# Interface edits in a minibinder against an ArsR-type protein

The target is an HTH arsR-type domain-containing protein.

Target sequence: MEFDKLADVFKALGDPTRLQIVSLLNSRDCCVCELVPLFNISQPAVSKHMNRLKTAGLVHETRKGQWVFYSLNRETLSKLGVALDNLPDMSGKFKELEDKGLLVSCD

Starting binder sequence: SEEERQELLQQLDDAEIERRFFRMAIEKSKRKGAEALAAGDEAALAKARSRFSIFTEFLQRLLGDIEEMEAKLAEVLAQ

All structures and outcomes described here are computed predictions, and none has been tested by experiment.

## 1. A to M at position 25

Changing A to M at position 25, in the binder's first helix, seems to do nothing for predicted binding. Binder A25 only grazes target V104, and the longer methionine finds no lasting partner. Binder R51 gains a hydrogen bond to the backbone of target G101, without evident benefit. The starting design remains the incumbent.

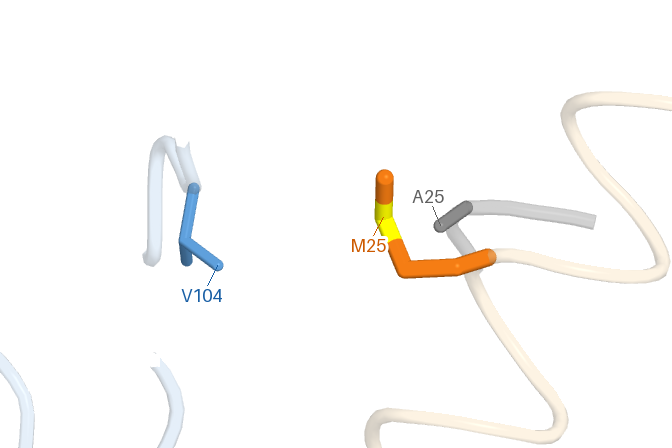
A to M at position 25 is shown with target V104, with the old side chain in gray, the new one in orange and the target in blue. The close-ups each come from a single predicted structure, whose polar contacts are dashed; the text goes by what most predictions agree on, which may be fewer bonds.

## 2. Edits at positions 13, 47 and 69

For D to F at position 13, K to M at position 47 and M to R at position 69, the predicted binding outcome is a large loss against the incumbent. Before the edits, binder D13 in the first helix forms a salt bridge with target R63. In the binder's second helix, K47 brushes target D99 and M69 rests on target P44. The variant cannot be placed reliably. Removing the salt bridge may contribute, but no single edit can be blamed.

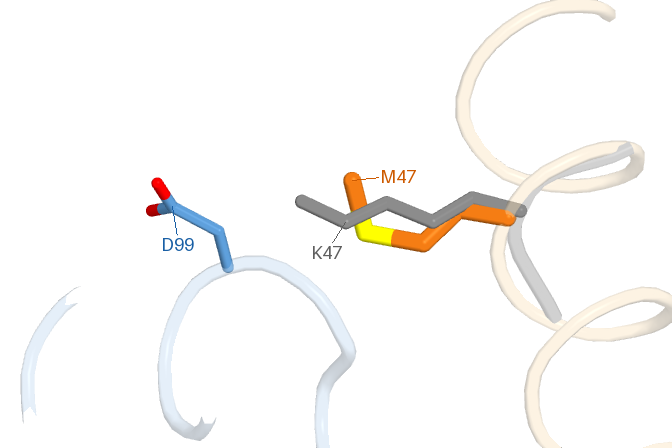
K to M at position 47 is shown with target D99, with the variant laid onto the earlier design's pose.

## 3. E to R at position 7

As a result of changing E to R at position 7, predicted affinity decreases sharply. Binder E7, in the first helix, lies just within reach of target K48, and the arginine variant has no dependable bound arrangement. Reversing the charge near a lysine could create repulsion, although so faint a contact does not fully explain so large a loss.

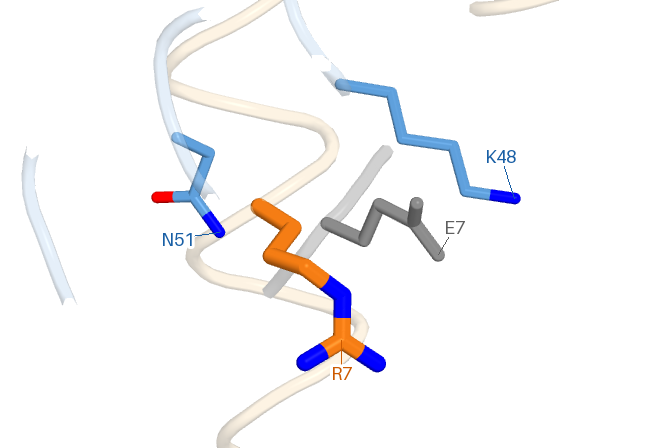
E to R at position 7 is shown with target K48 and N51.

## 4. F to H at position 21

With F changed to H at position 21, the binder is expected to underperform the incumbent. Binder F21, in the first helix, lies against target C33, V104 and C106, whereas the variant's placement is uncertain. The smaller, more polar histidine ring is probably a poor match for this nonpolar patch.

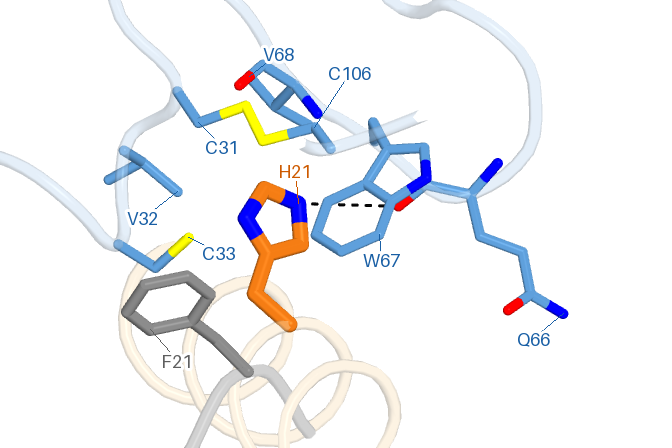
F to H at position 21 is shown with target residues including C33, W67 and C106.

## 5. F to Q at position 55

In the variant with F to Q at position 55, modelled recognition of the target is greatly improved over the incumbent. Binder F55, in the second helix, rests on target loop residues G101 and L102. Glutamine keeps the L102 contact and hydrogen-bonds to the backbone of target K100 and G101, suggesting that this exposed backbone prefers an amide to a nonpolar ring.

New packing also appears between binder E7 and target K48, binder F21 and target L103, and binder F22 and target L102. This variant becomes the incumbent.

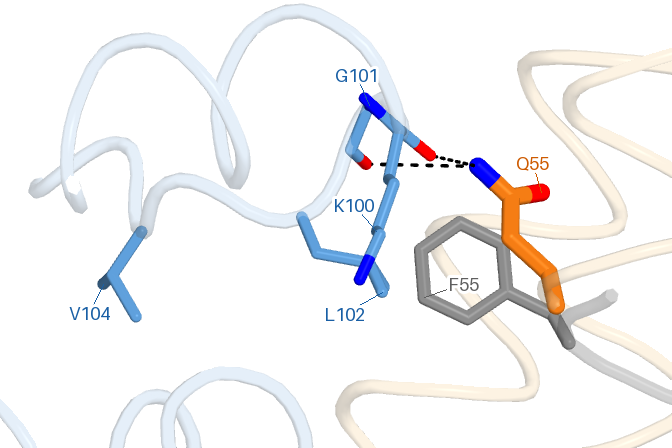
F to Q at position 55 is shown with target K100, G101, L102 and V104.

## 6. Q to F at position 11

Changing Q to F at position 11 seems to hurt predicted binding. Binder Q11, in the first helix, makes a backbone hydrogen bond to target Q43 and touches target P44 and S47. Phenylalanine contacts the same residues without that bond, while binder E7 loses target K48 and binder F21 loses target L103. The bulky ring may shift how the helix sits.

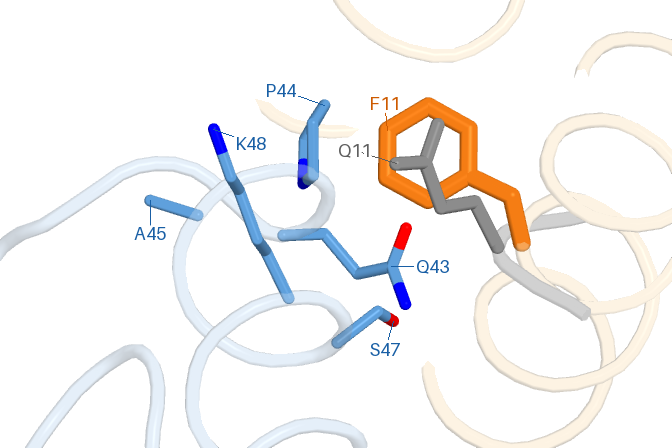
Q to F at position 11 is shown with target residues including Q43, P44 and S47.

## 7. F to I at position 58

For F to I at position 58, the computed binding outcome is a loss against the incumbent. Binder F58, in the second helix, spans target P37 and L102, which isoleucine scarcely reaches. Binder F21 also loses target L103. Shorter reach may matter, as may isoleucine's branching close to the helix backbone.

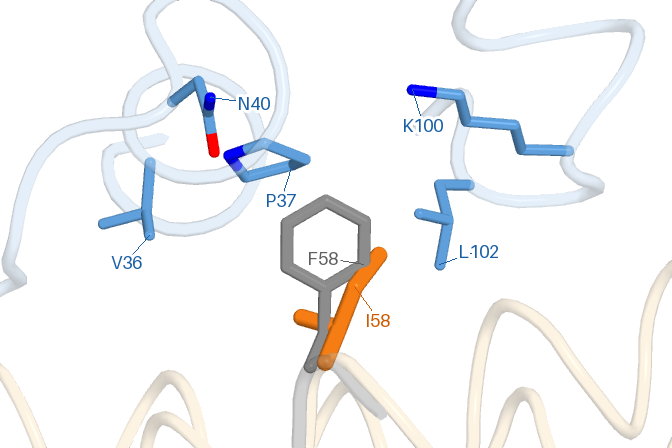
F to I at position 58 is shown with target residues including P37 and L102.

## 8. M to I at position 69

After a change of M to I at position 69, predicted affinity holds. Both side chains sit against target P44 from late in the binder's second helix, so the proline ring appears to accept either nonpolar shape. The incumbent keeps M69.

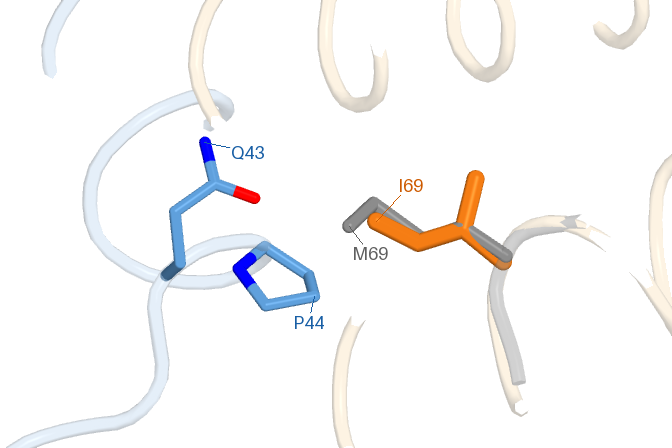
M to I at position 69 is shown with target Q43 and P44.

## 9. F to Y at position 21

As long as it carries F to Y at position 21, the binder is predicted to trail the incumbent. Binder F21 contacts target C33, W67, L102, L103 and V104. Tyrosine keeps all but L103 and adds a hydrogen bond to the backbone of target L102. That bond may not repay the cost of fitting a hydroxyl into largely nonpolar surroundings.

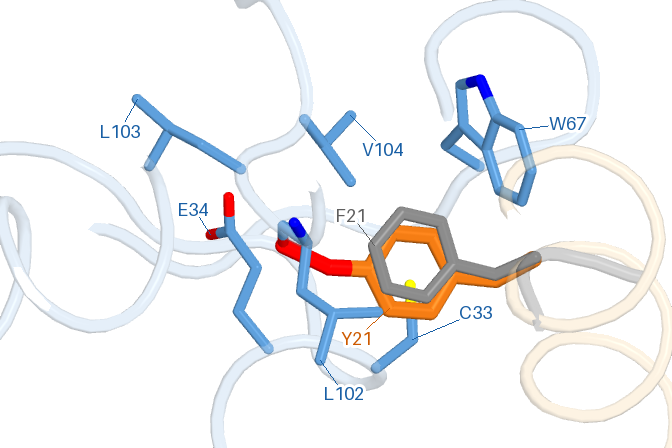
F to Y at position 21 is shown with target residues including C33, W67, L102 and L103.

## 10. Edits at positions 51, 58 and 61

In the variant combining R to Q at position 51, F to L at position 58 and R to M at position 61, predicted recognition is poorer than in the incumbent. All three lie in the second helix. Binder R51 hydrogen-bonds to the backbone of target E98 and D99 and leans on target K100 and G101, while glutamine retains only the D99 bond and K100 contact.

Binder L58 largely withdraws from target P37 and L102, and binder M61 cannot replace arginine's hydrogen bond to target N40. Binder Q11 also loses target S47. Any of these losses could contribute.

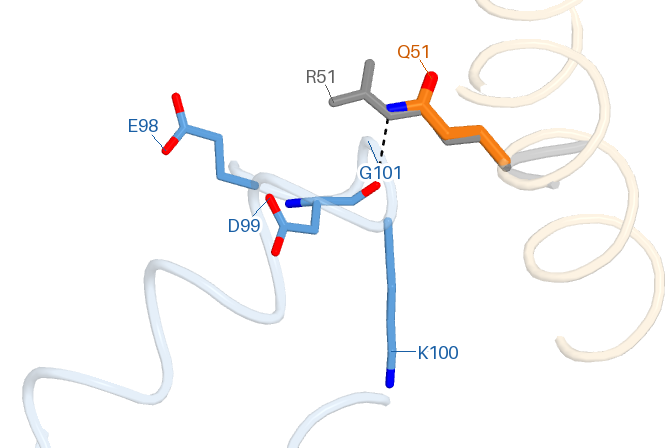
R to Q at position 51 is shown with target E98, D99, K100 and G101.

## 11. R to Y at position 20

Changing R to Y at position 20 seems to make no difference to predicted binding. Binder R20, in the first helix, touches target Q66. Tyrosine keeps that contact, adds a hydrogen bond to it and reaches target W67. Binder E7 gains a salt bridge with target K48, while binder F21 loses target L103. The added contacts bring no clear advantage, and the edit is not kept.

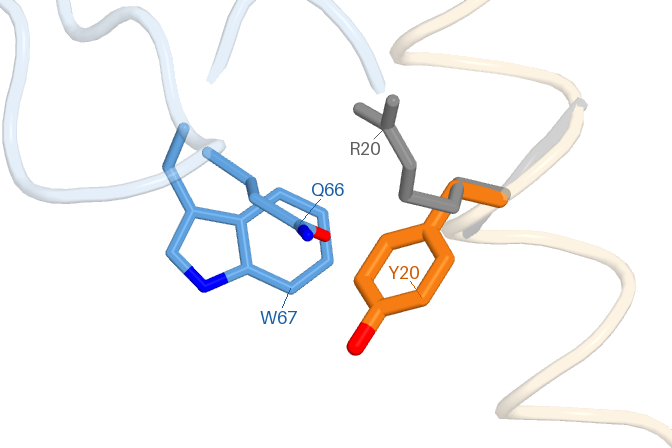
R to Y at position 20 is shown with target Q66 and W67.

## 12. L to N at position 62

For L to N at position 62, the predicted binding outcome against the incumbent is a wash. Binder L62, in the second helix, lies against target Q43, whereas asparagine makes no persistent contact. Binder D14 picks up packing with Q43, perhaps in compensation, although binder E7 and F21 lose target K48 and L103, respectively. The incumbent keeps L62.

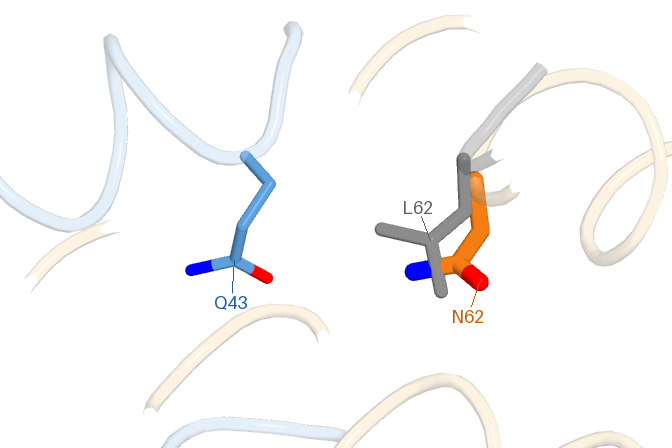
L to N at position 62 is shown with target Q43.

## 13. R to W at position 51

As a result of changing R to W at position 51, computed affinity falls steeply. Binder R51 donates hydrogen bonds to the backbone of target E98 and D99, at the end of a target helix, and touches target K100 and G101. The tryptophan variant yields no trustworthy complex. Its large, rigid ring probably cannot reach these backbone groups as a flexible polar side chain does.

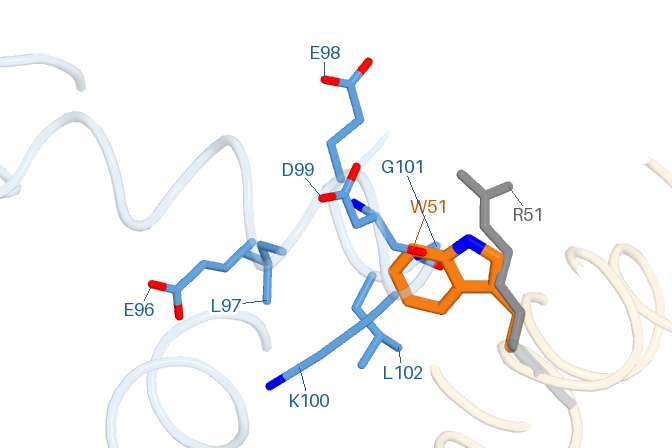
R to W at position 51 is shown with target residues E96 through L102, with the variant laid onto the earlier design's pose.

## 14. Edits at positions 11, 21 and 51

With Q to I at position 11, F to M at position 21 and R to Q at position 51, the binder is predicted to outbind the incumbent. Binder I11 keeps the backbone hydrogen bond to target Q43 and the contact with target P44, and trades target S47 for K48. Binder M21 retains target C33, W67, L102 and V104 but not L103. Binder Q51 keeps the bond to target D99 and the contact with K100, giving up E98 and G101.

Binder I17 also gains packing against target V32 and C33, possibly because flexible methionine lets the first helix settle differently. This variant alone cannot apportion the credit, and all three edits pass into the new incumbent.

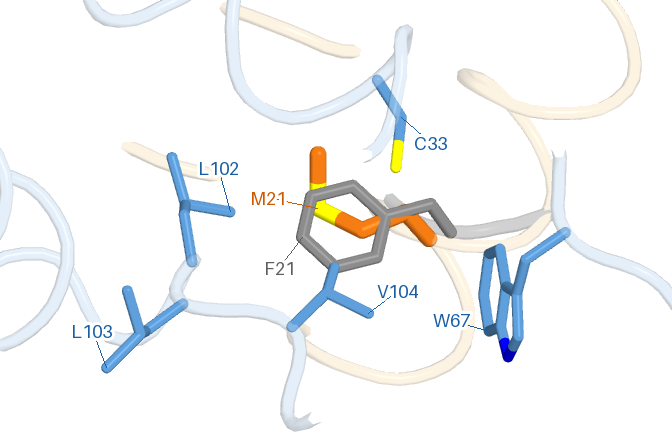
F to M at position 21 is shown with target C33, W67, L102, L103 and V104.

## 15. I to Q at position 11

In the variant with I to Q at position 11, modelled recognition is poorer than in the incumbent. Glutamine preserves the interactions with target Q43 and P44 but moves from target K48 to S47, and binder D14 stops packing against S47. This reversal isolates a benefit of isoleucine in this background, perhaps from nonpolar contact with the lysine's hydrocarbon stem. The incumbent keeps I11.

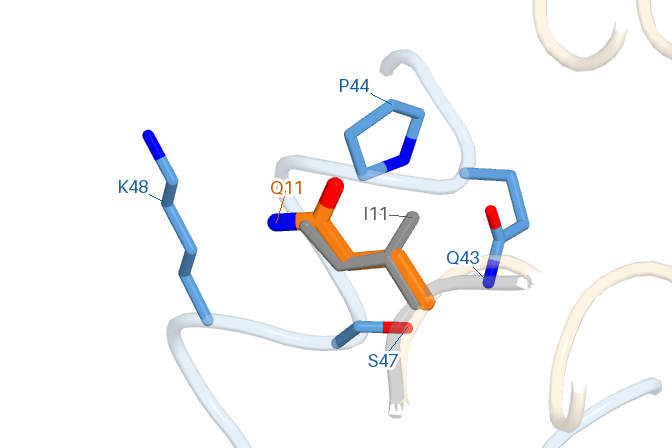
I to Q at position 11 is shown with target Q43, P44, S47 and K48.

## 16. E to T at position 18

Changing E to T at position 18 seems to help predicted binding. Binder E18, in the first helix, holds a charged side chain against nonpolar target C33 and V36. Threonine keeps both contacts and adds a hydrogen bond to target Q43. A small, neutral residue offering both a methyl and a hydroxyl plausibly suits this mixed surface better.

Binder D65 gains packing with target S42. Binder I11 loses its bond to target Q43 and its contact with K48, and binder D14 no longer packs against target S47. This variant becomes the incumbent.

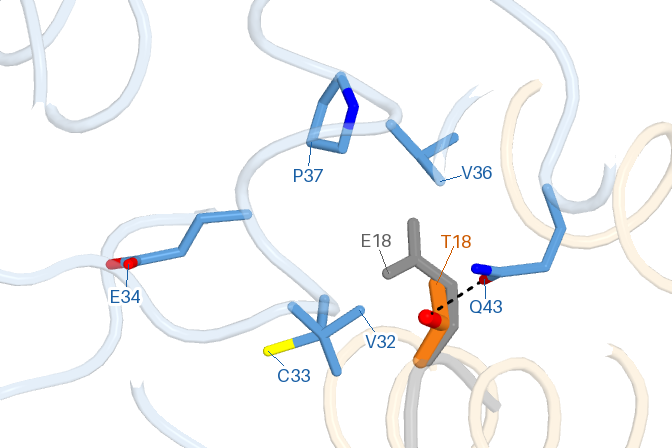
E to T at position 18 is shown with target residues including C33, V36 and Q43.

## 17. Edits at positions 21, 25 and 65

For M to Q at position 21, A to L at position 25 and D to N at position 65, the expected binding outcome is a loss against the incumbent. Binder Q21 keeps target C33 and W67 but loses L102, which binder L25 now contacts more fully than alanine does. In the second helix, binder N65 retains target P44 and the hydrogen bond to the backbone of target Q43, but loses S42.

Elsewhere, binder I11 regains target Q43 and K48 at the expense of S47, binder D14 shifts its packing from target V32 to S47, and binder A15 loses target Q43. A penalty for polarity at position 21 would agree with the histidine and tyrosine variants, but it is not isolated here.

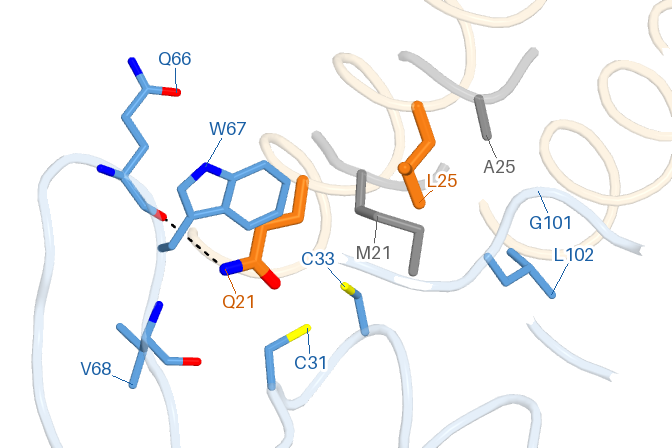
M to Q at position 21 and A to L at position 25 are shown with target residues including C33, W67, G101 and L102.

## 18. I to Q at position 11, alongside binder T18

When I is changed to Q at position 11 in the current incumbent, predicted affinity holds. Both residues contact target P44 and S47, and binder M69 gains contact with target Q43. Isoleucine no longer engages target K48 in this background, which may explain why its advantage from variant 15 disappears. The edit is not kept.

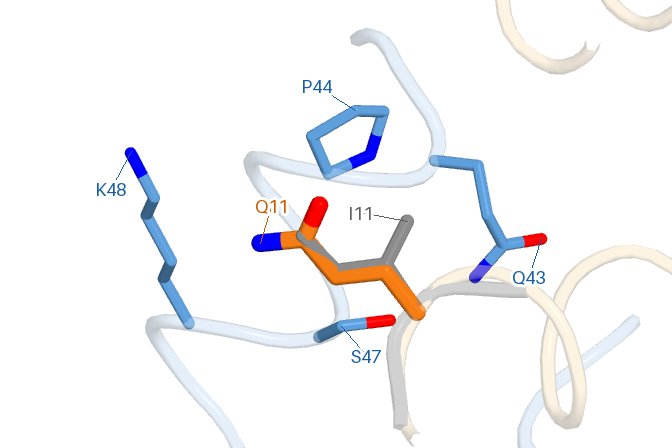
I to Q at position 11 is shown with target Q43, P44, S47 and K48.

## 19. F to L at position 58

With F changed to L at position 58, the binder is expected to track the incumbent closely. Binder F58 lies against target P37 and L102, while leucine only skims them. Isoleucine gives up the same packing in variant 7 and fares worse, so these contacts alone do not explain the difference. Side-chain shape or the intervening edits may be responsible. The incumbent keeps F58.

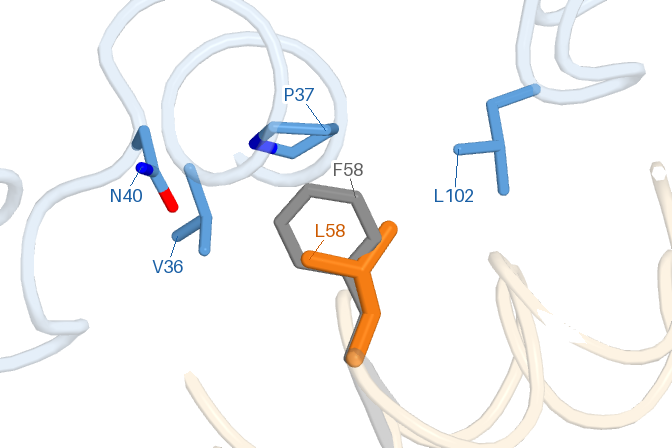
F to L at position 58 is shown with target V36, P37, N40 and L102.

## The final design and what the target favors

The best design overall is variant 16, which is predicted to bind far better than the start. It carries Q to I at position 11, E to T at position 18, F to M at position 21, R to Q at position 51 and F to Q at position 55.

Final binder sequence: SEEERQELLQILDDAEITRRMFRMAIEKSKRKGAEALAAGDEAALAKARSQFSIQTEFLQRLLGDIEEMEAKLAEVLAQ

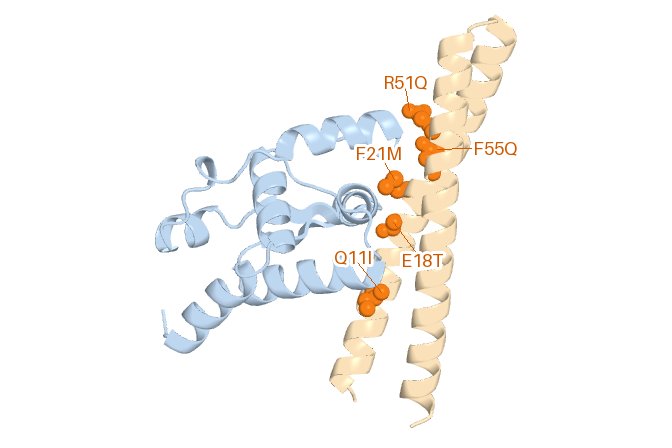
The whole final complex is shown with the target in pale blue, the binder in pale orange and the side chains that differ from the start as orange spheres.

On the binder's first helix, the predictions favor a mostly nonpolar face, with I17, M21, F22 and M24 covering target V32, C33, P37, W67, V68 and L102. Position 18 is better served by small, neutral threonine than by glutamate. Binder D14 and R20 flank this face with hydrogen bonds to target S47 and Q66, respectively. At position 11, isoleucine matches or beats glutamine, depending on the background.

On the second helix, the predictions favor flexible hydrogen-bond donors at positions 51 and 55, facing the target backbone around D99 and K100. Glutamine at position 55 gives the largest predicted gain from a single edit. Binder R61 and D65 add hydrogen bonds to target N40 and Q43, though neither is varied alone. There is some latitude nearby, with leucine tolerated at position 58 in the final background, and asparagine at 62 and isoleucine at 69 in an earlier one.

The predictions argue against bulky aromatic rings at binder positions 11, 51 and 55, polar groups at 21, isoleucine at 58, and arginine at 7, near target K48.